Client: The target is a bacterial acyltransferase: MVVGKDVYIDSSYGFAGFHSRQQPGLTLGESSGVYDRAAFVVGPLGRVNVGAFTVLNGTYIICDDRIDIGAHCLLSWGVVVTDNWCGERVSPAARRAALLATSKDPLRHPRATGGPRPVVIDDNVWVGFDSVILPGVRLGRGCIVGCKSVVYEDVPAYAVVAGDPARMIRGNLDPDDTDAARTTAIQDLTQLRRQS

The starting minibinder is: MTEEEHKRYTAMSSDEILEDHRKNLAYVKARVAGAEPAVIAKFELAVDLYPMFKANPDAPKEVLVLAMKEILEVKAKL

Predicted starting complex, target first:
């Protein structure tokens, strides 16, 4: 993995499920932060990029192909970003047989037949706690995802979405005010977290 | 972890780092009784994580060095 200048990682806990064989499997940009046991559950073919000054607060990144997170993002506690769905539904007998056959394989996690679909989170995106970003979704620059939301579809730049399924509740945030305010907030948060 | 210590572990193999990690876990286990609750909790987490890193041949060396830094921080507070 590639770790940029002044990156903060609070714990090795978040890497217990990191199985990427890619070169690199993870890139953490300058001054990004991995806080509150944020986790990278990455399969052998998975690649994750995290841009500069991005804050991951207890976020779960589940990746079998590609997840790109831009710069100056804030992903809050309990947020799940996944590029892949759960495995296929099988009979109870088939499930039991598979578990018995693979009990010692750390990569036995089942995968969906259709395969992973890359996720892209553009720069300056805020994702509220307990939200889920599903396979194939793009979050446009400067958008906001409200807390406890499930995002099935792309979110336009500078839009606000919320709910399950997530729906637009506001569009056309002012890019200049939004970008400046969030850049300052991220820098202040990063300084406070490093002092503790 | 000092810059010199970080350079030393970065130059080691993953197996060498894991063996030194095991030795430091054993050292702390013998001495952690009576430490502050936060120090004990950090040690107990390191004990739970060690077998997971040892069993993962794909664990990045940077993660193994980070895990080593964590147990050395516990050791420094004893």
């Amino acid at each position: 993995m590639v770790v940029g200048k002044d990156v903060y990682i609070d714990s090795s806990y978040g890497f217990a499920g990191f199985h990427s064989r890619q070169q690199p499997g993870l890139t953490l940009g300058e001054s990004s932060g991995v806080y509150d046991r944020a986790a990278f559950v990455v399969g052998p073919l998975g690649r994750v990029n995290v841009g500069a000054f991005t804050v991951l607060n207890g976020t779960y990144i589940i990746c079998d192909d590609r997840i790109d997170i831009g710069a100056h993002c804030l992903l809050s506690w309990g947020v799940v970003v996944t590029d892949n769905w759960c495995g296929e539904r099988v009979s109870p007998a088939a499930r039991r047989a598979a578990l018995l056959a693979t009990s010692k394989d750390p990569l036995r996690h089942p995968r969906a037949t259709g395969g992973p679909r890359p996720v892209v989170i553009d720069d300056n995106v805020w994702v509220g706690f307990d939200s889920v970003i599903l396979p194939g979704v793009r979050l446009g620059r400067g958008c906001i995802v409200g807390c406890k939301s499930v995002v099935y579809e792309d979110v336009p730049a500078y839009a606000v979405v919320a709910g399950d399924p997530a729906r637009m509740i506001r569009g056309n945030l002012d890019p200049d005010d939004t970008d400046a305010a969030r850049t300052t907030a991220i820098q202040d948060l990063t300084q406070l977290r490093r002092q503790s | 972890m000092t810059e010199e210590e970080h350079k030393r572990y970065t130059a080691m193999s993953s197996d060498e780092i894991l063996e030194d990690h095991r030795k430091n876990l054993a050292y702390v286990k013998a001495r952690v009784a009576g430490a502050e609750p936060a120090v004990i909790a950090k040690f107990e987490l390191a004990v739970d994580l060690y077998p997971m890193f040892k069993a993962n041949p794909d664990a990045p060396k940077e993660v193994l060095v980070l895990a080593m830094k964590e147990i050395l921080e516990v050791k420094a507070k004893l």

Where do they meet?

Consultant: Mainly along the target's first 21 residues, where helical Ser12, Tyr13 and Phe15 are flanked by loops. The binder covers this stretch with helix 3, helix 4 and the loop between them. All structures and outcomes here are computed predictions, not measurements. Each variant is compared with the parent sequence, meaning the best design so far.

Client: If we change the binder's Glu70 to Asn, should we expect an improvement?

Consultant: No, expect a decline. Glu70, on helix 4, hydrogen bonds to both the backbone and side chain of target Ser12. The variant has no reliable bound structure, but the shorter, neutral Asn probably cannot keep those bonds.

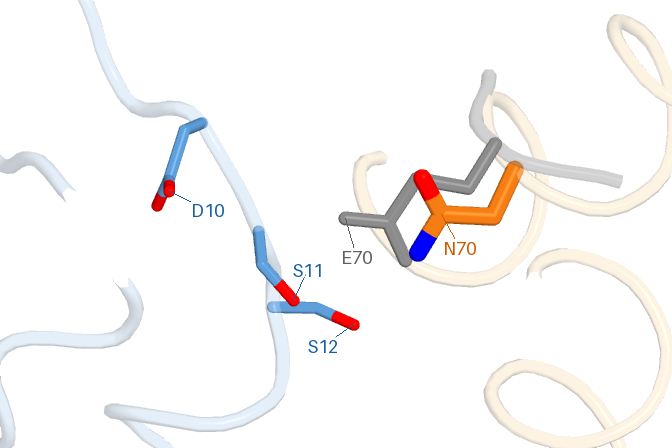
Glu70 to Asn, overlaid on the parent pose, with the old side chain gray, the new one orange and target Asp10, Ser11 and Ser12 blue. Only one of the repeated predictions is pictured each time, with dashes for its possible hydrogen bonds; the text follows the consensus of the predictions, so the two can differ.

Client: Is the Leu49 to Tyr variant predicted to bind more strongly?

Consultant: No, it is predicted to bind more weakly. Leu49, on helix 3, rests against target Tyr13. The variant's placement is uncertain, so I can only infer that a bulky ring fits there less well.

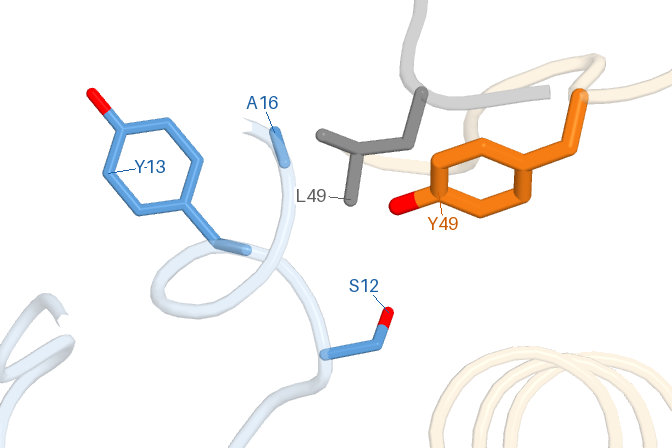
Leu49 to Tyr, overlaid on the parent pose beside target Ser12, Tyr13 and Ala16.

Client: Say we change Met52 to Ile. Gain, loss, or no real change in binding?

Consultant: A predicted loss. Met52, on helix 3, lies against target Ala16. No dependable complex emerges with Ile, whose branch near the backbone may suit this spot less than a flexible chain.

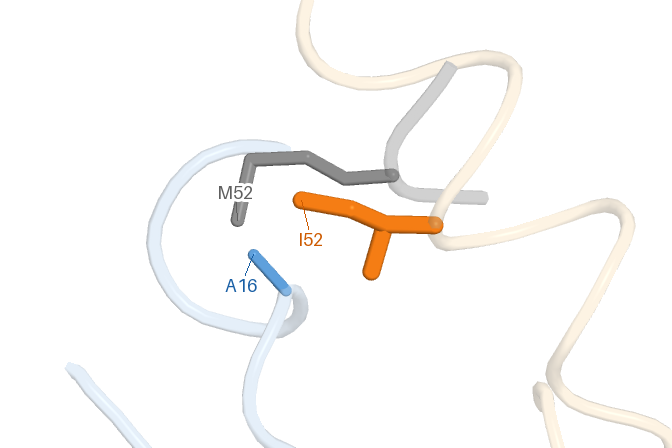
Met52 to Ile, with target Ala16.

Client: Could Glu62 to Tyr together with Leu66 to Thr boost affinity?

Consultant: No, the pair is expected to reduce it. On helix 4, Glu62 touches target Met1, while Leu66 covers target Ile9 and Ser12. Thr offers less nonpolar surface, but the new contacts are unclear and either substitution could be responsible.

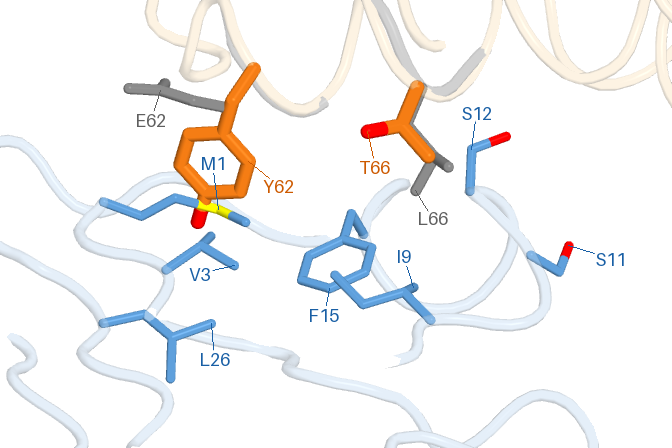
Glu62 to Tyr and Leu66 to Thr, overlaid on the parent pose near target Met1, Val3, Ile9 and Ser12.

Client: Should Asn56 to Thr be avoided?

Consultant: Yes, predicted binding drops. From the binder's loop, Asn56 hydrogen bonds to target His19 and the backbone of target Phe18. The variant cannot be placed reliably, but Thr plausibly lacks the reach and geometry of the amide.

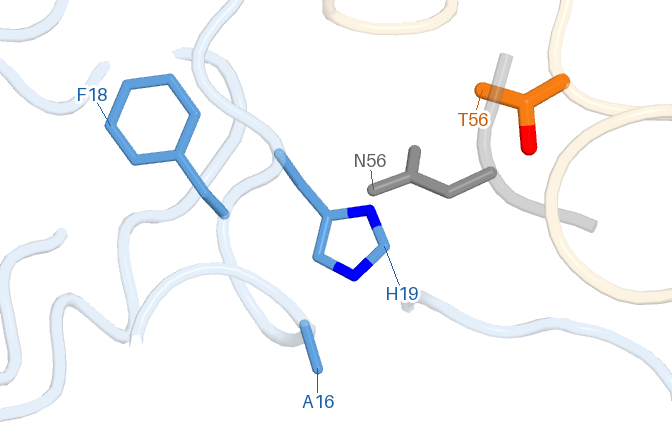
Asn56 to Thr, overlaid on the parent pose beside target Ala16, Phe18 and His19.

Client: If we introduce Asp58 to Tyr, should the binder improve?

Consultant: Yes, improvement is expected. Asp58, also in the loop, touches target His19 and forms a salt bridge with target Arg21. Tyr gives up both but still lies against Arg21. An aromatic ring offers arginine a broad surface, which may outweigh an exposed charge pair. Tyr58 joins the parent sequence.

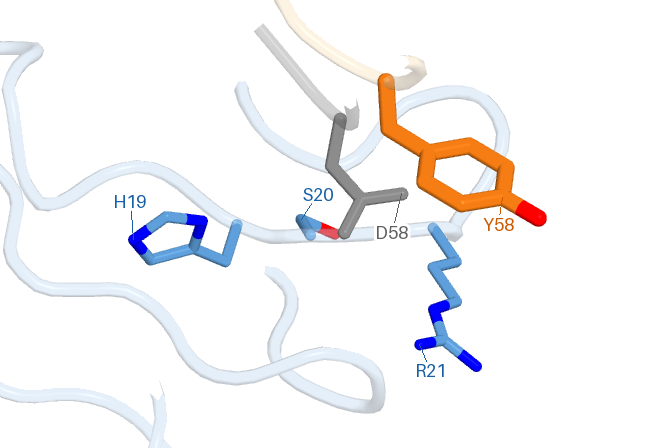
Asp58 to Tyr, with target His19, Ser20 and Arg21.

Client: Is a variant with Leu45 to Lys and Phe53 to Glu predicted to bind more strongly?

Consultant: No, its modelled binding is much weaker. On helix 3 of the parent, Leu45 meets target Tyr13, and Phe53 meets target Ser12 and Phe15. The variant has no trustworthy pose. Putting charges at two nonpolar contacts may be costly, though their effects cannot be separated.

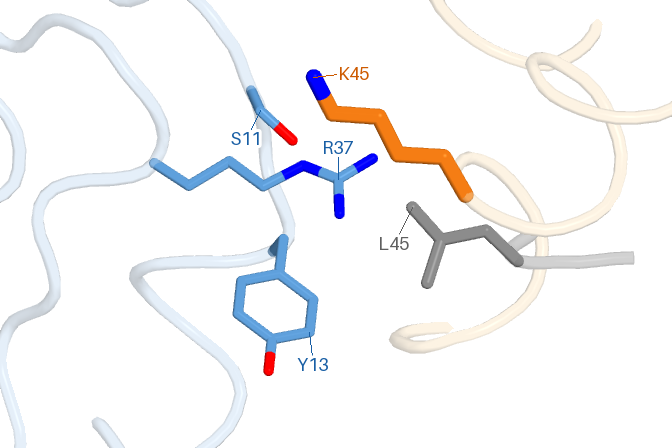
Leu45 to Lys, overlaid on the parent pose near target Ser11, Tyr13 and Arg37.

Client: Say we combine Leu49 to Val with Glu70 to Asn. Gain, loss, or no real change?

Consultant: A large predicted loss. The bound arrangement is uncertain, but the shorter side chains put at risk Leu49's contact with target Tyr13 and Glu70's hydrogen bonds to target Ser12. Asn70 is unfavorable alone in the starting design, while Val49's share is unknown.

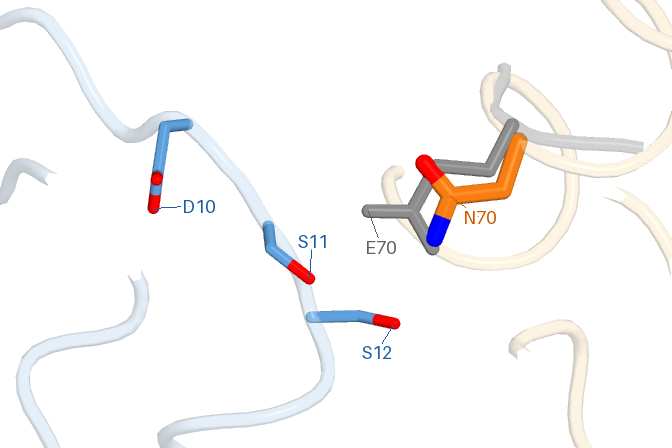
Glu70 to Asn, overlaid on the parent pose beside target Asp10, Ser11 and Ser12.

Client: Could Phe53 to Val plus Leu66 to Asn strengthen binding?

Consultant: No, computed binding falls sharply. Phe53 sits against target Ser12 and Phe15, and Leu66 against target Ile9, Ser11 and Ser12. With no convincing complex to inspect, I suspect that shrinking one and making the other polar loosens the packing around Ser12.

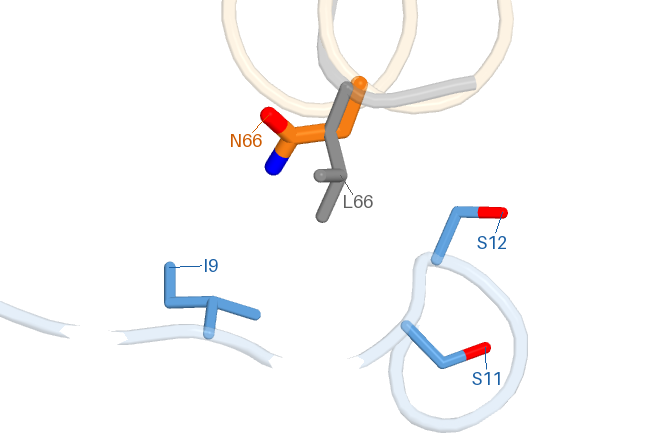
Leu66 to Asn, overlaid on the parent pose near target Ile9, Ser11 and Ser12.

Client: Should Leu49 to Ala with Glu62 to Asp be avoided?

Consultant: Yes, binding is predicted to drop steeply. Both side chains get shorter, so position 49 may no longer reach target Tyr13, nor position 62 target Met1. That is inference, since the variant's position on the target is unresolved.

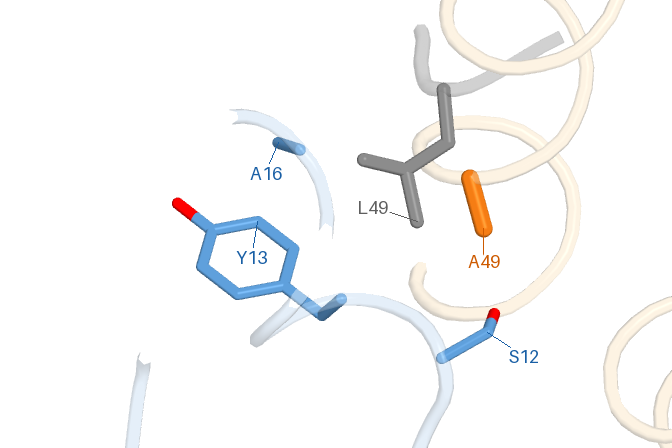
Leu49 to Ala, with target Ser12, Tyr13 and Ala16.

Client: If we change Glu70 to Ser, should we expect an improvement?

Consultant: No, expect a large decline. Glu70 touches target Ser11 and makes its two hydrogen bonds to Ser12. Like Asn, Ser yields no reliable complex, which suggests that polarity is not enough and that glutamate's length or charge matters.

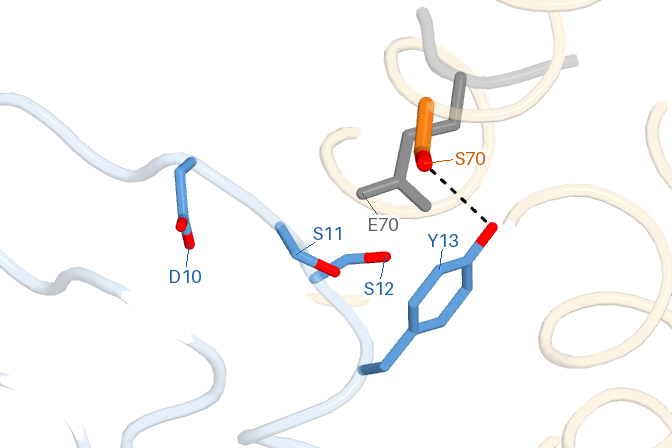
Glu70 to Ser, with target Asp10, Ser11, Ser12 and Tyr13.

Client: Is the Phe53 to Tyr variant predicted to bind more strongly?

Consultant: No, the prediction is weaker binding. Tyr gains hydrogen bonds to the backbone and side chain of target Ser12, but loses Phe's packing against target Ser12 and Phe15. A hydroxyl must shed water to enter an interface, so the new bonds may not repay the lost packing.

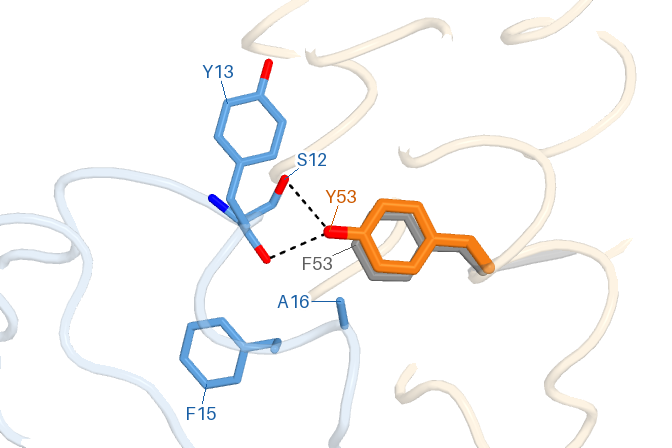
Phe53 to Tyr, with target Ser12, Tyr13, Phe15 and Ala16.

Client: Say we engineer in Leu45 to Glu and Ala46 to Leu. Gain, loss, or no real change?

Consultant: A large predicted gain. Glu45 keeps the contact with target Tyr13 and adds a salt bridge to target Arg37. Next to it on helix 3, Ala46 has no steady target contact, and Leu46 only grazes target Ser12. Elsewhere, binder Glu70 gains a hydrogen bond to target Ser11, and binder Asn56 loses its bond to target His19. The salt bridge is a plausible contributor, but neither substitution appears alone. Both enter the parent sequence.

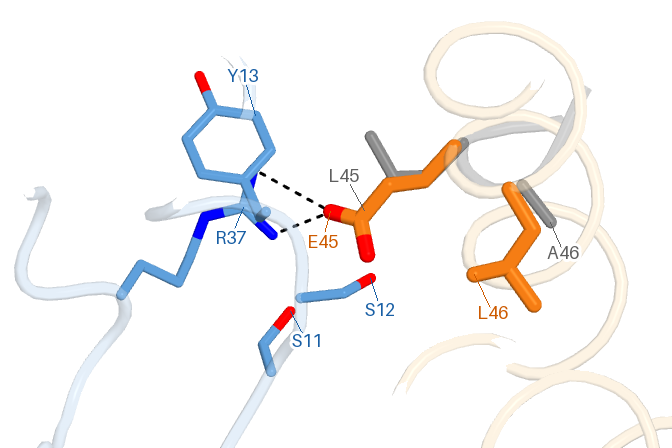
Leu45 to Glu and Ala46 to Leu, with target Ser11, Ser12, Tyr13 and Arg37.

Client: Could Val63 to Ser boost affinity?

Consultant: No, it is expected to reduce it greatly. Val63, on helix 4, touches target Met1 and Phe15, whereas Ser keeps only Phe15. Binder Glu62 also loses Met1, although binder Phe53 picks up target Ala16. A small polar group seems a poor partner for this greasy patch.

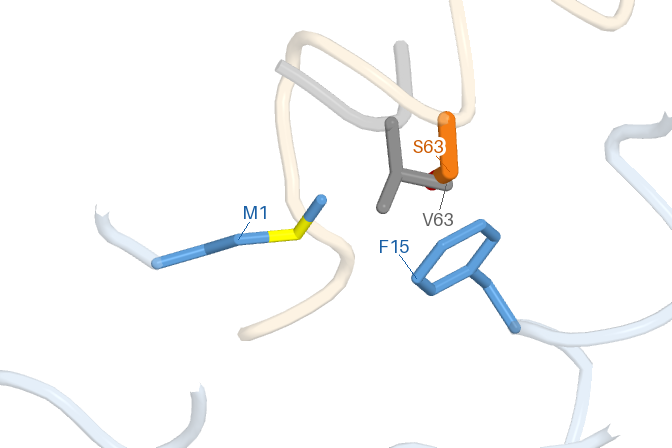
Val63 to Ser, with target Met1 and Phe15.

Client: Should Leu49 to Tyr be avoided in the current parent sequence?

Consultant: Yes, predicted binding drops heavily. Tyr retains Leu's contact with target Tyr13 and adds target Ala16, so the contacts do not explain the loss. It does agree with the same substitution's decline in the starting design.

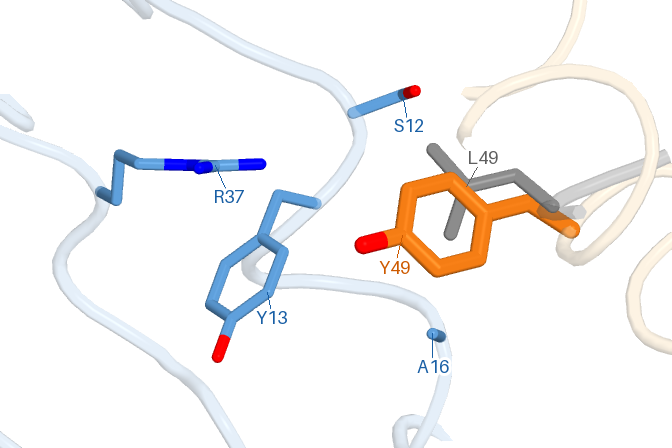
Leu49 to Tyr, with target Ser12, Tyr13, Ala16 and Arg37.

Client: If we introduce Met52 to Thr and Leu66 to Glu, should the binder improve?

Consultant: No, expect a large decline. Met52 only brushes target Ala16 in this parent, and Thr sits against it. Glu66 meets the same target residues as Leu: Ile9, Ser11 and Ser12. However, binder Phe53 loses target Phe15, and binder Glu62 loses target Met1. A charge beside nonpolar Ile9 could be costly, though Thr52 may contribute too.

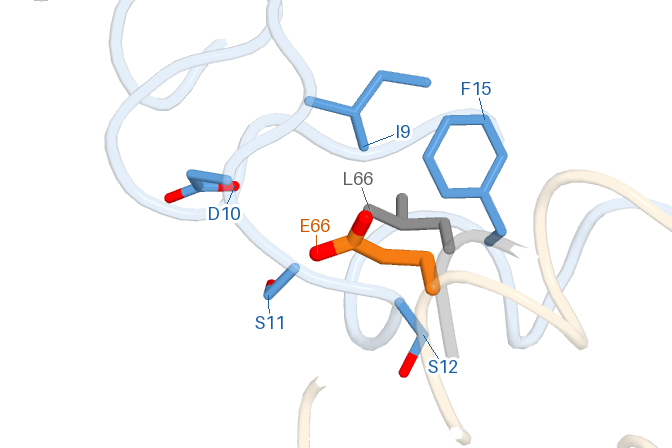
Leu66 to Glu, with target Ile9, Asp10, Ser11, Ser12 and Phe15.

Client: Is the Met52 to Lys variant predicted to bind more strongly?

Consultant: Yes, its modelled binding is stronger. In place of Met's glancing contact with target Ala16, Lys lies against target Pro106, in a separate loop. A long, unbranched chain may allow a reach that Ile and Thr lack. Lys52 is carried forward.

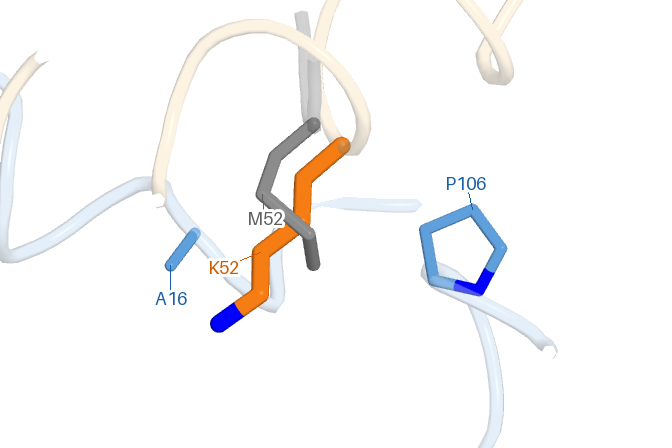
Met52 to Lys, with target Ala16 and Pro106.

Client: Which design ranks highest overall?

Consultant: The one combining Leu45 to Glu, Ala46 to Leu, Met52 to Lys and Asp58 to Tyr. It ranks far above the start, and its interface is predicted with confidence. Its sequence is: MTEEEHKRYTAMSSDEILEDHRKNLAYVKARVAGAEPAVIAKFEELVDLYPKFKANPYAPKEVLVLAMKEILEVKAKL

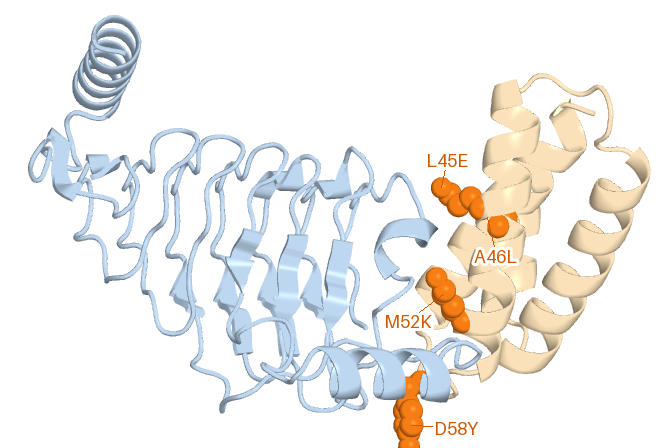
The whole final complex, with the target pale blue, the binder pale orange and the side chains that differ from the start as orange spheres.

Client: So what does this target want from a binder?

Consultant: The predictions favor a nonpolar center: Leu49 against target Tyr13 and Ala16, Phe53 against target Ser12 and Phe15, Val63 against target Phe15, and Leu66 against target Ile9. The case for Leu66 rests only on paired substitutions. They also favor two polar anchors, Glu70 bonding to target Ser12 and Asn56 to the backbone of target Phe18.

Around that center, they prefer an aromatic ring at binder position 58 for target Arg21, a long flexible chain at 52 for target Pro106, and an acid at 45 for target Arg37, accompanied by Leu46. They argue against shortening the anchors, placing Tyr at 49 or 53, branching near the backbone at 52, or making the central side chains smaller and more polar.